Scientist: The target is a response regulator from Pseudomonadota, possibly just one domain of it: MTTNHTLLVVEDDEPKLRSIIGFLSEIVRRDIAIVSAESLTSAVSVLSSTNVVFVVVDMSIPTFDLTKDRRGGGPPQGFGGADILRFIDSETETTKSVVLTQYEEFVLRQGDMRRDPRGLEEALRSELDDRFFGVIHYAGQHGAWRQSLKEILERLALTEPI

The starting binder is a nanobody: QVQLQESGGGLVQSGGSLRLSCAASRNISSIFFMGWYRQAPGNQRELVASIFNDGRIHYVDSVKGRFTISRDIAENTVYLQMNSLNPEDTAVYYCKGVTLERGKFTSYWGKGTQVTVSS

Structure prediction before any mutation:
């Protein structure tokens, strides 16, 4: 059973990352490695070097690790989590994804801003294929996002039975 | 838009070394991701090593400590130094480049260069 399956969490906010990893560690199948990345380049490295079956994406991540860029503010060379989703869409065939984000406003490309999770989801679904599972709003460590994420993972058979 | 040409492959004895080159048709500092992949007969193509436009480098575990990726921006070339080669490293080695422009990723592949490691 030495499978090389990976679930990737892309998040640069340490408290949020710990919260997400803690929850995933409780529910994800034991044969799936949970790996994190804090930036676009770190995420692409994992996506390119391992068999990533699922990605949890924060929309507001820097292009480079925190020591080189600021979280959540600006797109230095791209559009944060949107670029990760675009990479998944163009460079993988089976990797699935969901957005888990705490921000209310999102810039997808020059001149294209979305002001809420529903509008963000609509825009992303118009651009991406059906491997994108939608947008979940993160409203704290114990919010509804836990159940929403669990339901997606269960549909994909990525959780332990029961 | 980007042409990639590998060179430096060949036949080498186990324990030996080779240096692969990937010449790019444009400025490699503007290419988001460049990587070396390999494909043995009957297997899928797999990543070996990668270098990003910011200089960040990654290796897969099977080559870590034996292979070194580097670049020469003036020559628009990425290199793979392969040391302590063993027969399991036998494969066609491909150079891949990925550009990211205005939120669009585009991939380019070289034609490959054969590396054969004899026992």
């Amino acid at each position: 059973m030495t499978t090389n399956h990976t679930l990737l969490v892309v998040e640069d906010d340490e408290p949020k990352l710990r919260s997400i990893i803690g929850f995933l560690s409780e529910i994800v199948r034991r044969d799936i490695a949970i790996v994190s990345a804090e930036s676009l380049t770190s995420a692409v490295s994992v996506l390119s070097s391992t068999n990533v079956v699922f990605v949890v994406v924060d929309m507001s991540i820097p292009t480079f690790d925190l020591t080189k860029d600021r979280r959540g503010g600006g797109p230095p060379q791209g559009f944060g989590g949107a670029d990760i989703l675009r990479f998944i869409d163009s460079e993988t065939e089976t990797t699935k994804s969901v957005v888990l984000t705490q921000y209310e406003e999102f810039v997808l490309r020059q001149g294209d801003m979305r002001r809420d999770p529903r509008g963000l989801e609509e825009a992303l679904r118009s651009e991406l294929d059906d491997r994108f599972f939608g947008v979940i709003h993160y409203a704290g460590q114990h919010g509804a996002w836990r159940q929403s994420l669990k339901e997606i993972l269960e549909r994909l058979a990525l959780t332990e039975p029961i | 838009q980007v042409q990639l040409q590998e060179s430096g492959g060949g036949l080498v004895q186990s324990g030996g070394s080779l240096r692969l080159s990937c010449a790019a048709s444009r400025n490699i500092s503007s290419i988001f991701f460049m990587g070396w992949y390999r494909q043995a007969p009957g297997n899928q193509r797999e990543l070996v090593a990668s270098i990003f436009n910011d200089g960040r480098i990654h290796y897969v575990d099977s080559v870590k400590g034996r292979f070194t990726i580097s670049r020469d921006i003036a020559e628009n070339t990425v290199y793979l130094q392969m040391n302590s080669l063993n027969p399991e490293d036998t494969a066609v080695y491909y150079c891949k480049g990925v550009t990211l422009e205005r939120g669009k990723f585009t991939s380019y592949w070289g034609k490959g260069t054969q590396v054969t490691v004899s026992s």

Numbering each chain sequentially, where do they meet?

Colleague: Mainly on the target's helices. The binder's Phe32, Phe33 and Phe52 gather around target Val44, with Leu40 and Thr41 alongside. Its CDR3 loop covers target Asp83, Arg86, Phe87 and Glu91, while CDR2 reaches a target loop at Phe64. All structures and binding effects here are computed rather than measured, and may be mistaken.

Scientist: Does serine 107 to methionine, in CDR3, compromise binding relative to the start?

Colleague: Yes, severely, the predictions say. Ser107 hydrogen-bonds to target Glu91, and the variant has no reliable pose. Methionine is longer and lacks a hydroxyl, so it probably suits that carboxylate poorly.

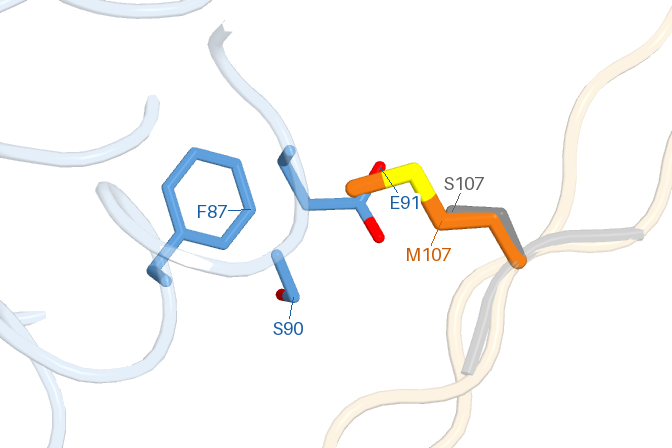
Serine 107 to methionine, overlaid on the earlier pose near target Phe87, Ser90 and Glu91, with the old side chain gray, the new orange and target residues blue. Only one of the repeated predictions is pictured each time, with dashes for its possible hydrogen bonds; a bond that most other predictions lack is treated as absent in the text.

Scientist: Does asparagine 53 to serine, in CDR2, weaken or strengthen the association?

Colleague: Neither, as modelled. A hydrogen bond to target Gln77 gives way to a glancing contact with Phe64, while binder Arg56 gains packing against target Asp65. That bond seems dispensable. The start remains the working design.

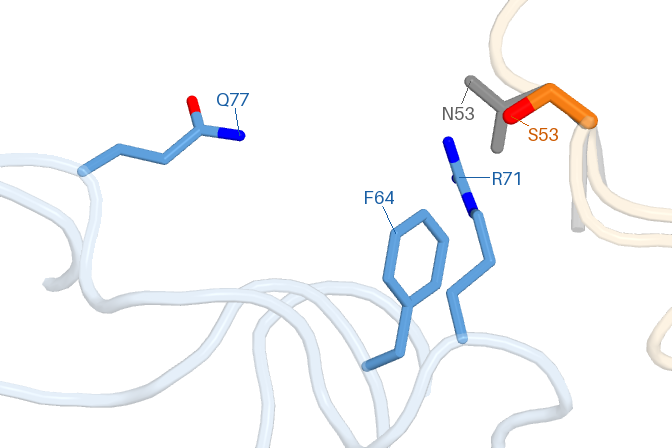
Asparagine 53 to serine, with target Phe64, Arg71 and Gln77.

Scientist: Which way does affinity move with serine 107 to threonine?

Colleague: Sharply downward in the prediction, with no dependable pose. Threonine keeps a hydroxyl to offer target Glu91, so that group alone is evidently insufficient. Both replacements are bulkier than serine, suggesting limited room.

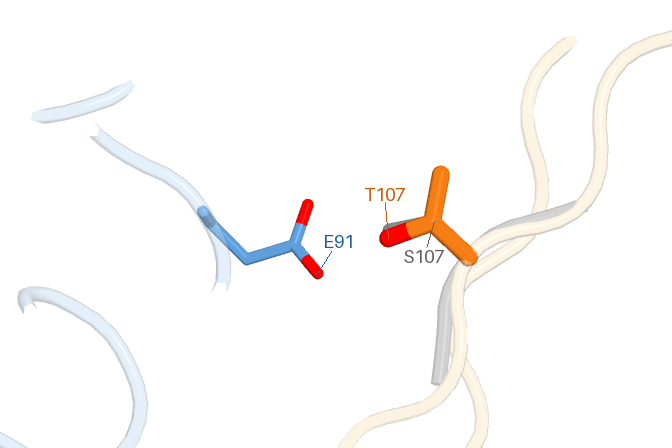
Serine 107 to threonine, overlaid on the earlier pose beside target Glu91.

Scientist: Does arginine 56 to histidine, in CDR2, compromise binding?

Colleague: No, it's a predicted improvement, and becomes the working design. Arg56 forms a salt bridge with target Asp65, whereas histidine only brushes Ser45 and Lys68. The contacts don't explain the gain, though shedding positive charge near that lysine might help.

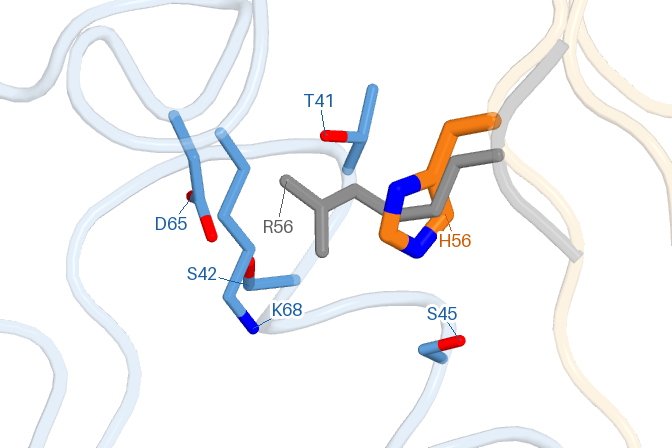
Arginine 56 to histidine, with target Thr41, Ser42, Ser45, Asp65 and Lys68.

Scientist: Does phenylalanine 105 to tyrosine, in CDR3, weaken or strengthen the association?

Colleague: It's predicted to weaken it greatly. Phe105 rests against target Asp83, Arg86 and Phe87, and the variant cannot be placed with confidence. The added hydroxyl may crowd the site or be buried without a partner.

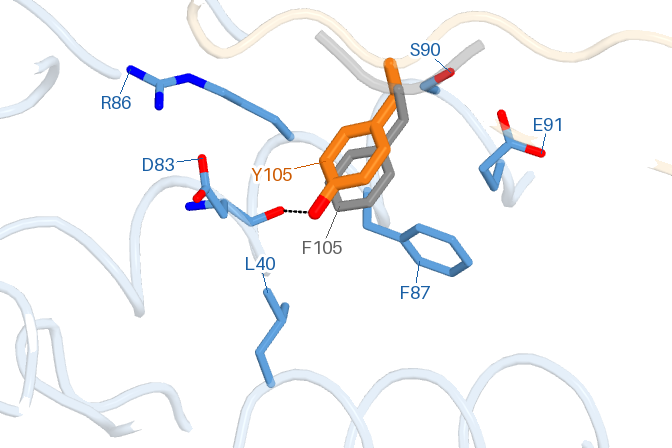
Phenylalanine 105 to tyrosine, with target Leu40, Asp83, Arg86, Phe87, Ser90 and Glu91.

Scientist: Where does affinity go with phenylalanine 32 to methionine, phenylalanine 52 to threonine and asparagine 53 to aspartate together?

Colleague: Far downward, by prediction, leaving no credible pose. Both rings lie on target Thr41 and Val44, with Phe32 also covering Leu40, while Asn53 grazes target Phe64 and Arg71. Losing two rings plausibly strips that patch of cover, but the round isolates no single cause.

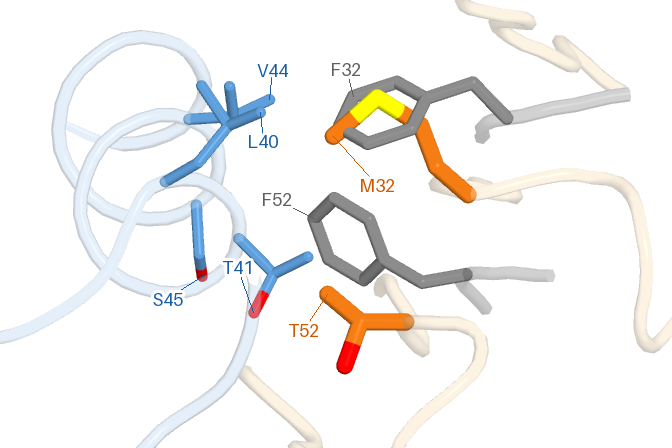
Phenylalanine 32 to methionine and phenylalanine 52 to threonine, with target Leu40, Thr41, Val44 and Ser45.

Scientist: Does combining aspartate 54 to methionine, lysine 96 to tyrosine and leucine 100 to tyrosine compromise binding?

Colleague: Yes, heavily in the model, and no convincing pose emerges. In the working design, these residues respectively lean on target Phe64, form a salt bridge with Glu91 and sit against Asp83. Tyrosine cannot replace the lysine's charge, though any of the three could be responsible.

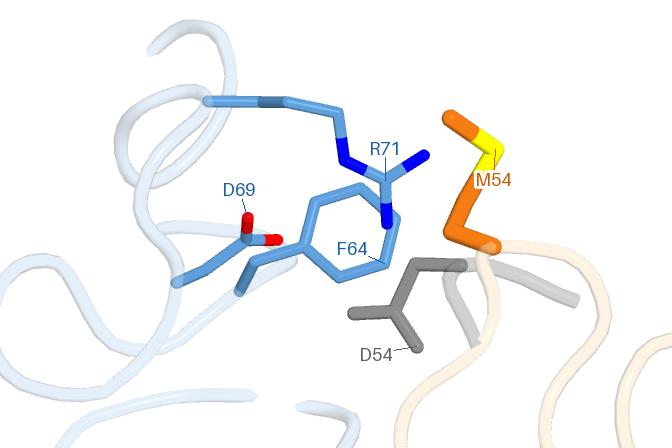
Aspartate 54 to methionine, with target Phe64, Asp69 and Arg71.

Scientist: Do phenylalanine 32 to tyrosine, phenylalanine 33 to threonine and aspartate 54 to threonine together weaken or strengthen the association?

Colleague: They weaken it drastically, as computed, and the pose is unresolved. Phe33 by now only skims target Ser48, while Asp54 meets target Phe64. A hydroxyl on residue 32 might suit the largely nonpolar Leu40, Thr41 and Val44 patch poorly, but the effects can't be separated.

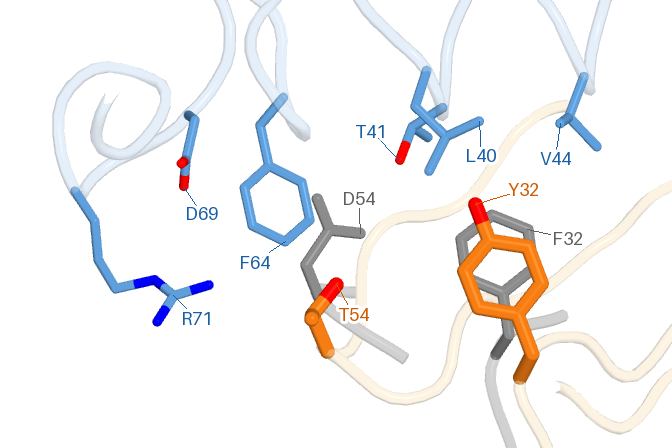
Phenylalanine 32 to tyrosine and aspartate 54 to threonine, with target Leu40, Thr41, Val44, Phe64, Asp69 and Arg71.

Scientist: Which direction does affinity take with histidine 58 to phenylalanine, in CDR2?

Colleague: Upward, the model says, so the working design adopts it. His58 touches and hydrogen-bonds to target Ser49. Phenylalanine gives up the bond but spans both Ser45 and Ser49. Small serines probably leave the helix open to a flat ring, despite their polarity.

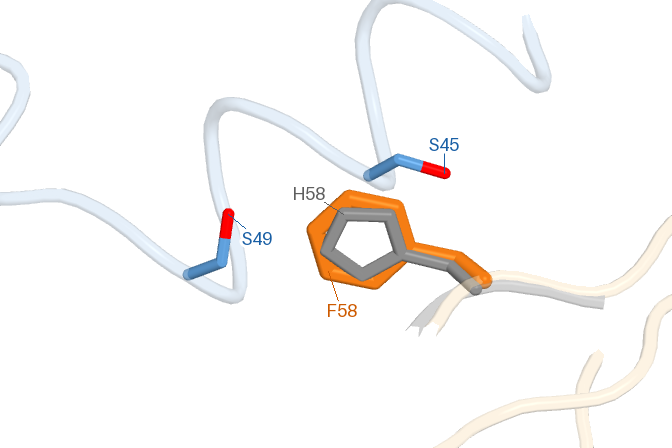
Histidine 58 to phenylalanine, with target Ser45 and Ser49.

Scientist: Does phenylalanine 52 to tyrosine compromise binding?

Colleague: Yes, predicted binding falls, so Phe52 stays. Tyrosine adds hydrogen bonds to target Ser45 and the Thr41 backbone, and still lies against Thr41, but loses Val44. In this setting, the new bonds apparently don't repay the lost nonpolar contact.

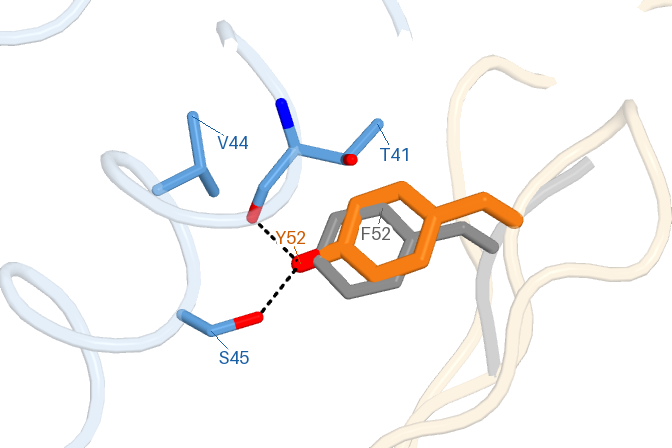
Phenylalanine 52 to tyrosine, with target Thr41, Val44 and Ser45.

Scientist: Does valine 98 to isoleucine, in CDR3, weaken or strengthen the association?

Colleague: It strengthens the modelled association and joins the working design. Valine just reaches target Glu91, and isoleucine also lightly touches Phe87. Its extra carbon may fill a gap beside that ring.

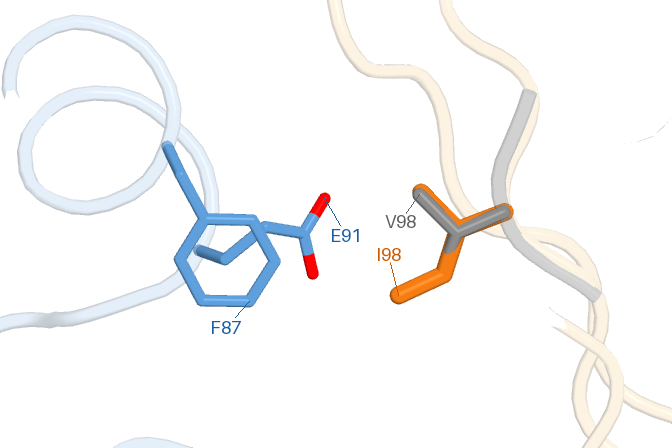
Valine 98 to isoleucine, with target Phe87 and Glu91.

Scientist: How does affinity move with methionine 34 to isoleucine, phenylalanine 52 to tyrosine and histidine 56 to glycine together?

Colleague: Upward in the prediction, and all three carry forward. Tyr52 now keeps phenylalanine's packing on target Thr41 and Val44, while hydrogen-bonding to Ser45 and the backbone of both Thr41 and Ser45. Glycine drops histidine's faint contact with Thr41, and residue 34 has no lasting target contact either way. Removing the histidine may let tyrosine settle, but no substitution can take sole credit.

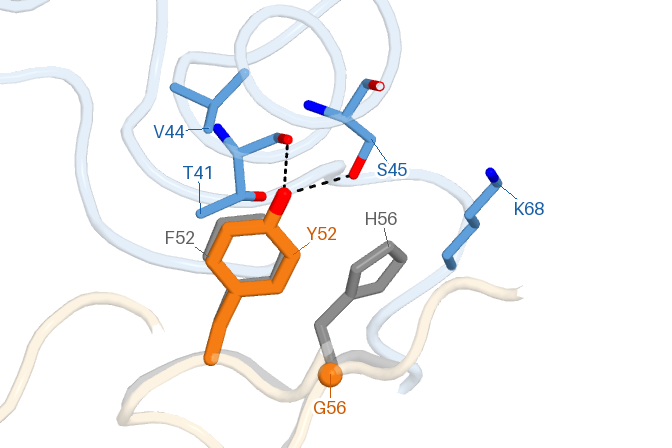
Phenylalanine 52 to tyrosine and histidine 56 to glycine, with target Thr41, Val44, Ser45 and Lys68.

Scientist: Does phenylalanine 32 to threonine, in CDR1, compromise binding?

Colleague: Yes, the predicted loss is large, with no trustworthy pose. Threonine is probably too small and polar to cover target Leu40, Thr41 and Val44 as the ring does. This time, the effect belongs to position 32 alone.

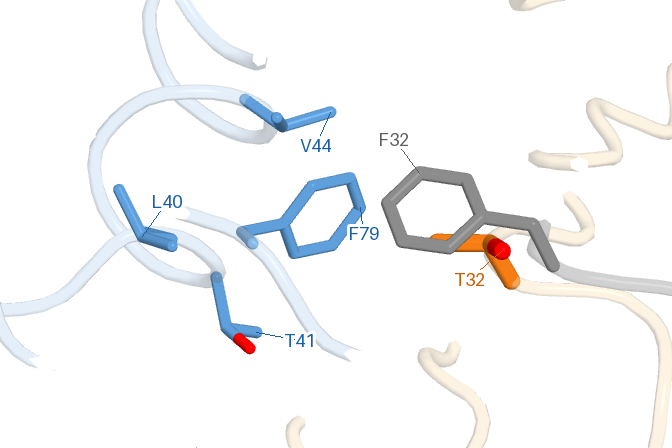
Phenylalanine 32 to threonine, with target Leu40, Thr41, Val44 and Phe79.

Scientist: Do asparagine 53 to aspartate, aspartate 54 to methionine and phenylalanine 58 to tryptophan together weaken or strengthen the association?

Colleague: They're expected to weaken it greatly, and the pose becomes uncertain. Asn53 grazes target Phe64, Asp54 rests on it, and Phe58 covers target Ser45 and Ser49. Tryptophan could be too bulky, but the other two substitutions also appear in earlier unfavorable combinations.

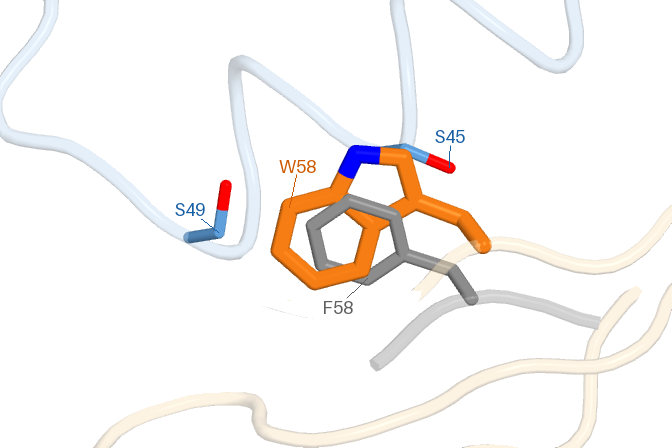
Phenylalanine 58 to tryptophan, with target Ser45 and Ser49.

Scientist: Which way does affinity go with aspartate 54 to tyrosine?

Colleague: Predicted affinity stays about level, so the working design keeps Asp54. Tyrosine retains contact with target Phe64 and adds packing and a hydrogen bond at Thr41. Why those bring no gain is unclear.

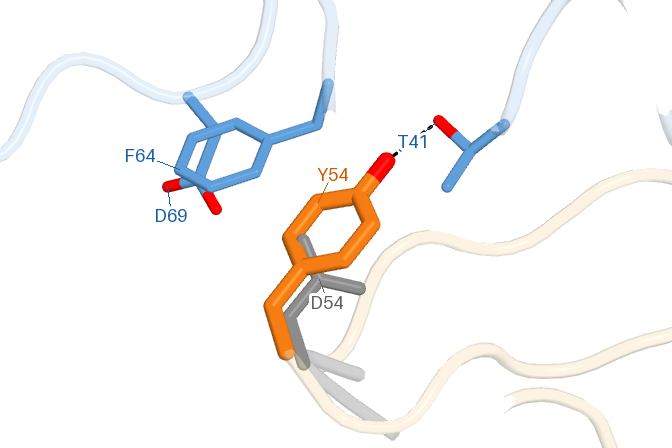
Aspartate 54 to tyrosine, with target Thr41, Phe64 and Asp69.

Scientist: Which design comes out best overall?

Colleague: The one with Ile34, Tyr52, Gly56, Phe58 and Ile98. It has a confident modelled interface and is predicted to bind far better than the start: QVQLQESGGGLVQSGGSLRLSCAASRNISSIFFIGWYRQAPGNQRELVASIYNDGGIFYVDSVKGRFTISRDIAENTVYLQMNSLNPEDTAVYYCKGITLERGKFTSYWGKGTQVTVSS

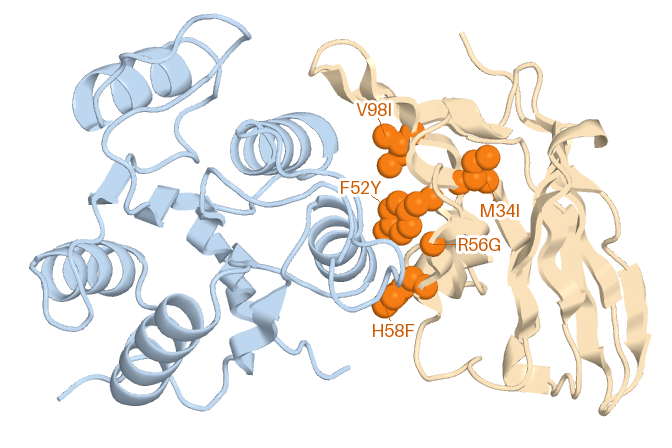
The final complex, with the target pale blue, the binder pale orange and side chains that differ from the start as orange spheres.

Scientist: So what does this target want from a binder?

Colleague: The predictions favor rings along one target helix: binder Phe32 over Leu40, Thr41 and Val44, Phe33 on Val44, and Phe58 across Ser45 and Ser49, with framework Leu47 on Ser48 and Ser49. Tyrosine at binder position 52 is favored only in the setting that includes Ile34, Gly56 and Ile98, where it bonds to the helix without losing Val44.

In CDR3, they favor Phe105 against target Asp83, Arg86 and Phe87, aliphatic Ile98 on Phe87 and Leu100 on Asp83, and positive Lys96 facing Glu91. Binder positions 53 and 54, near target Phe64, each tolerate the single substitution tried.

They argue against enlarging binder Ser107, adding a hydroxyl to Phe105, shrinking Phe32, or accepting new hydrogen bonds at the cost of nonpolar packing.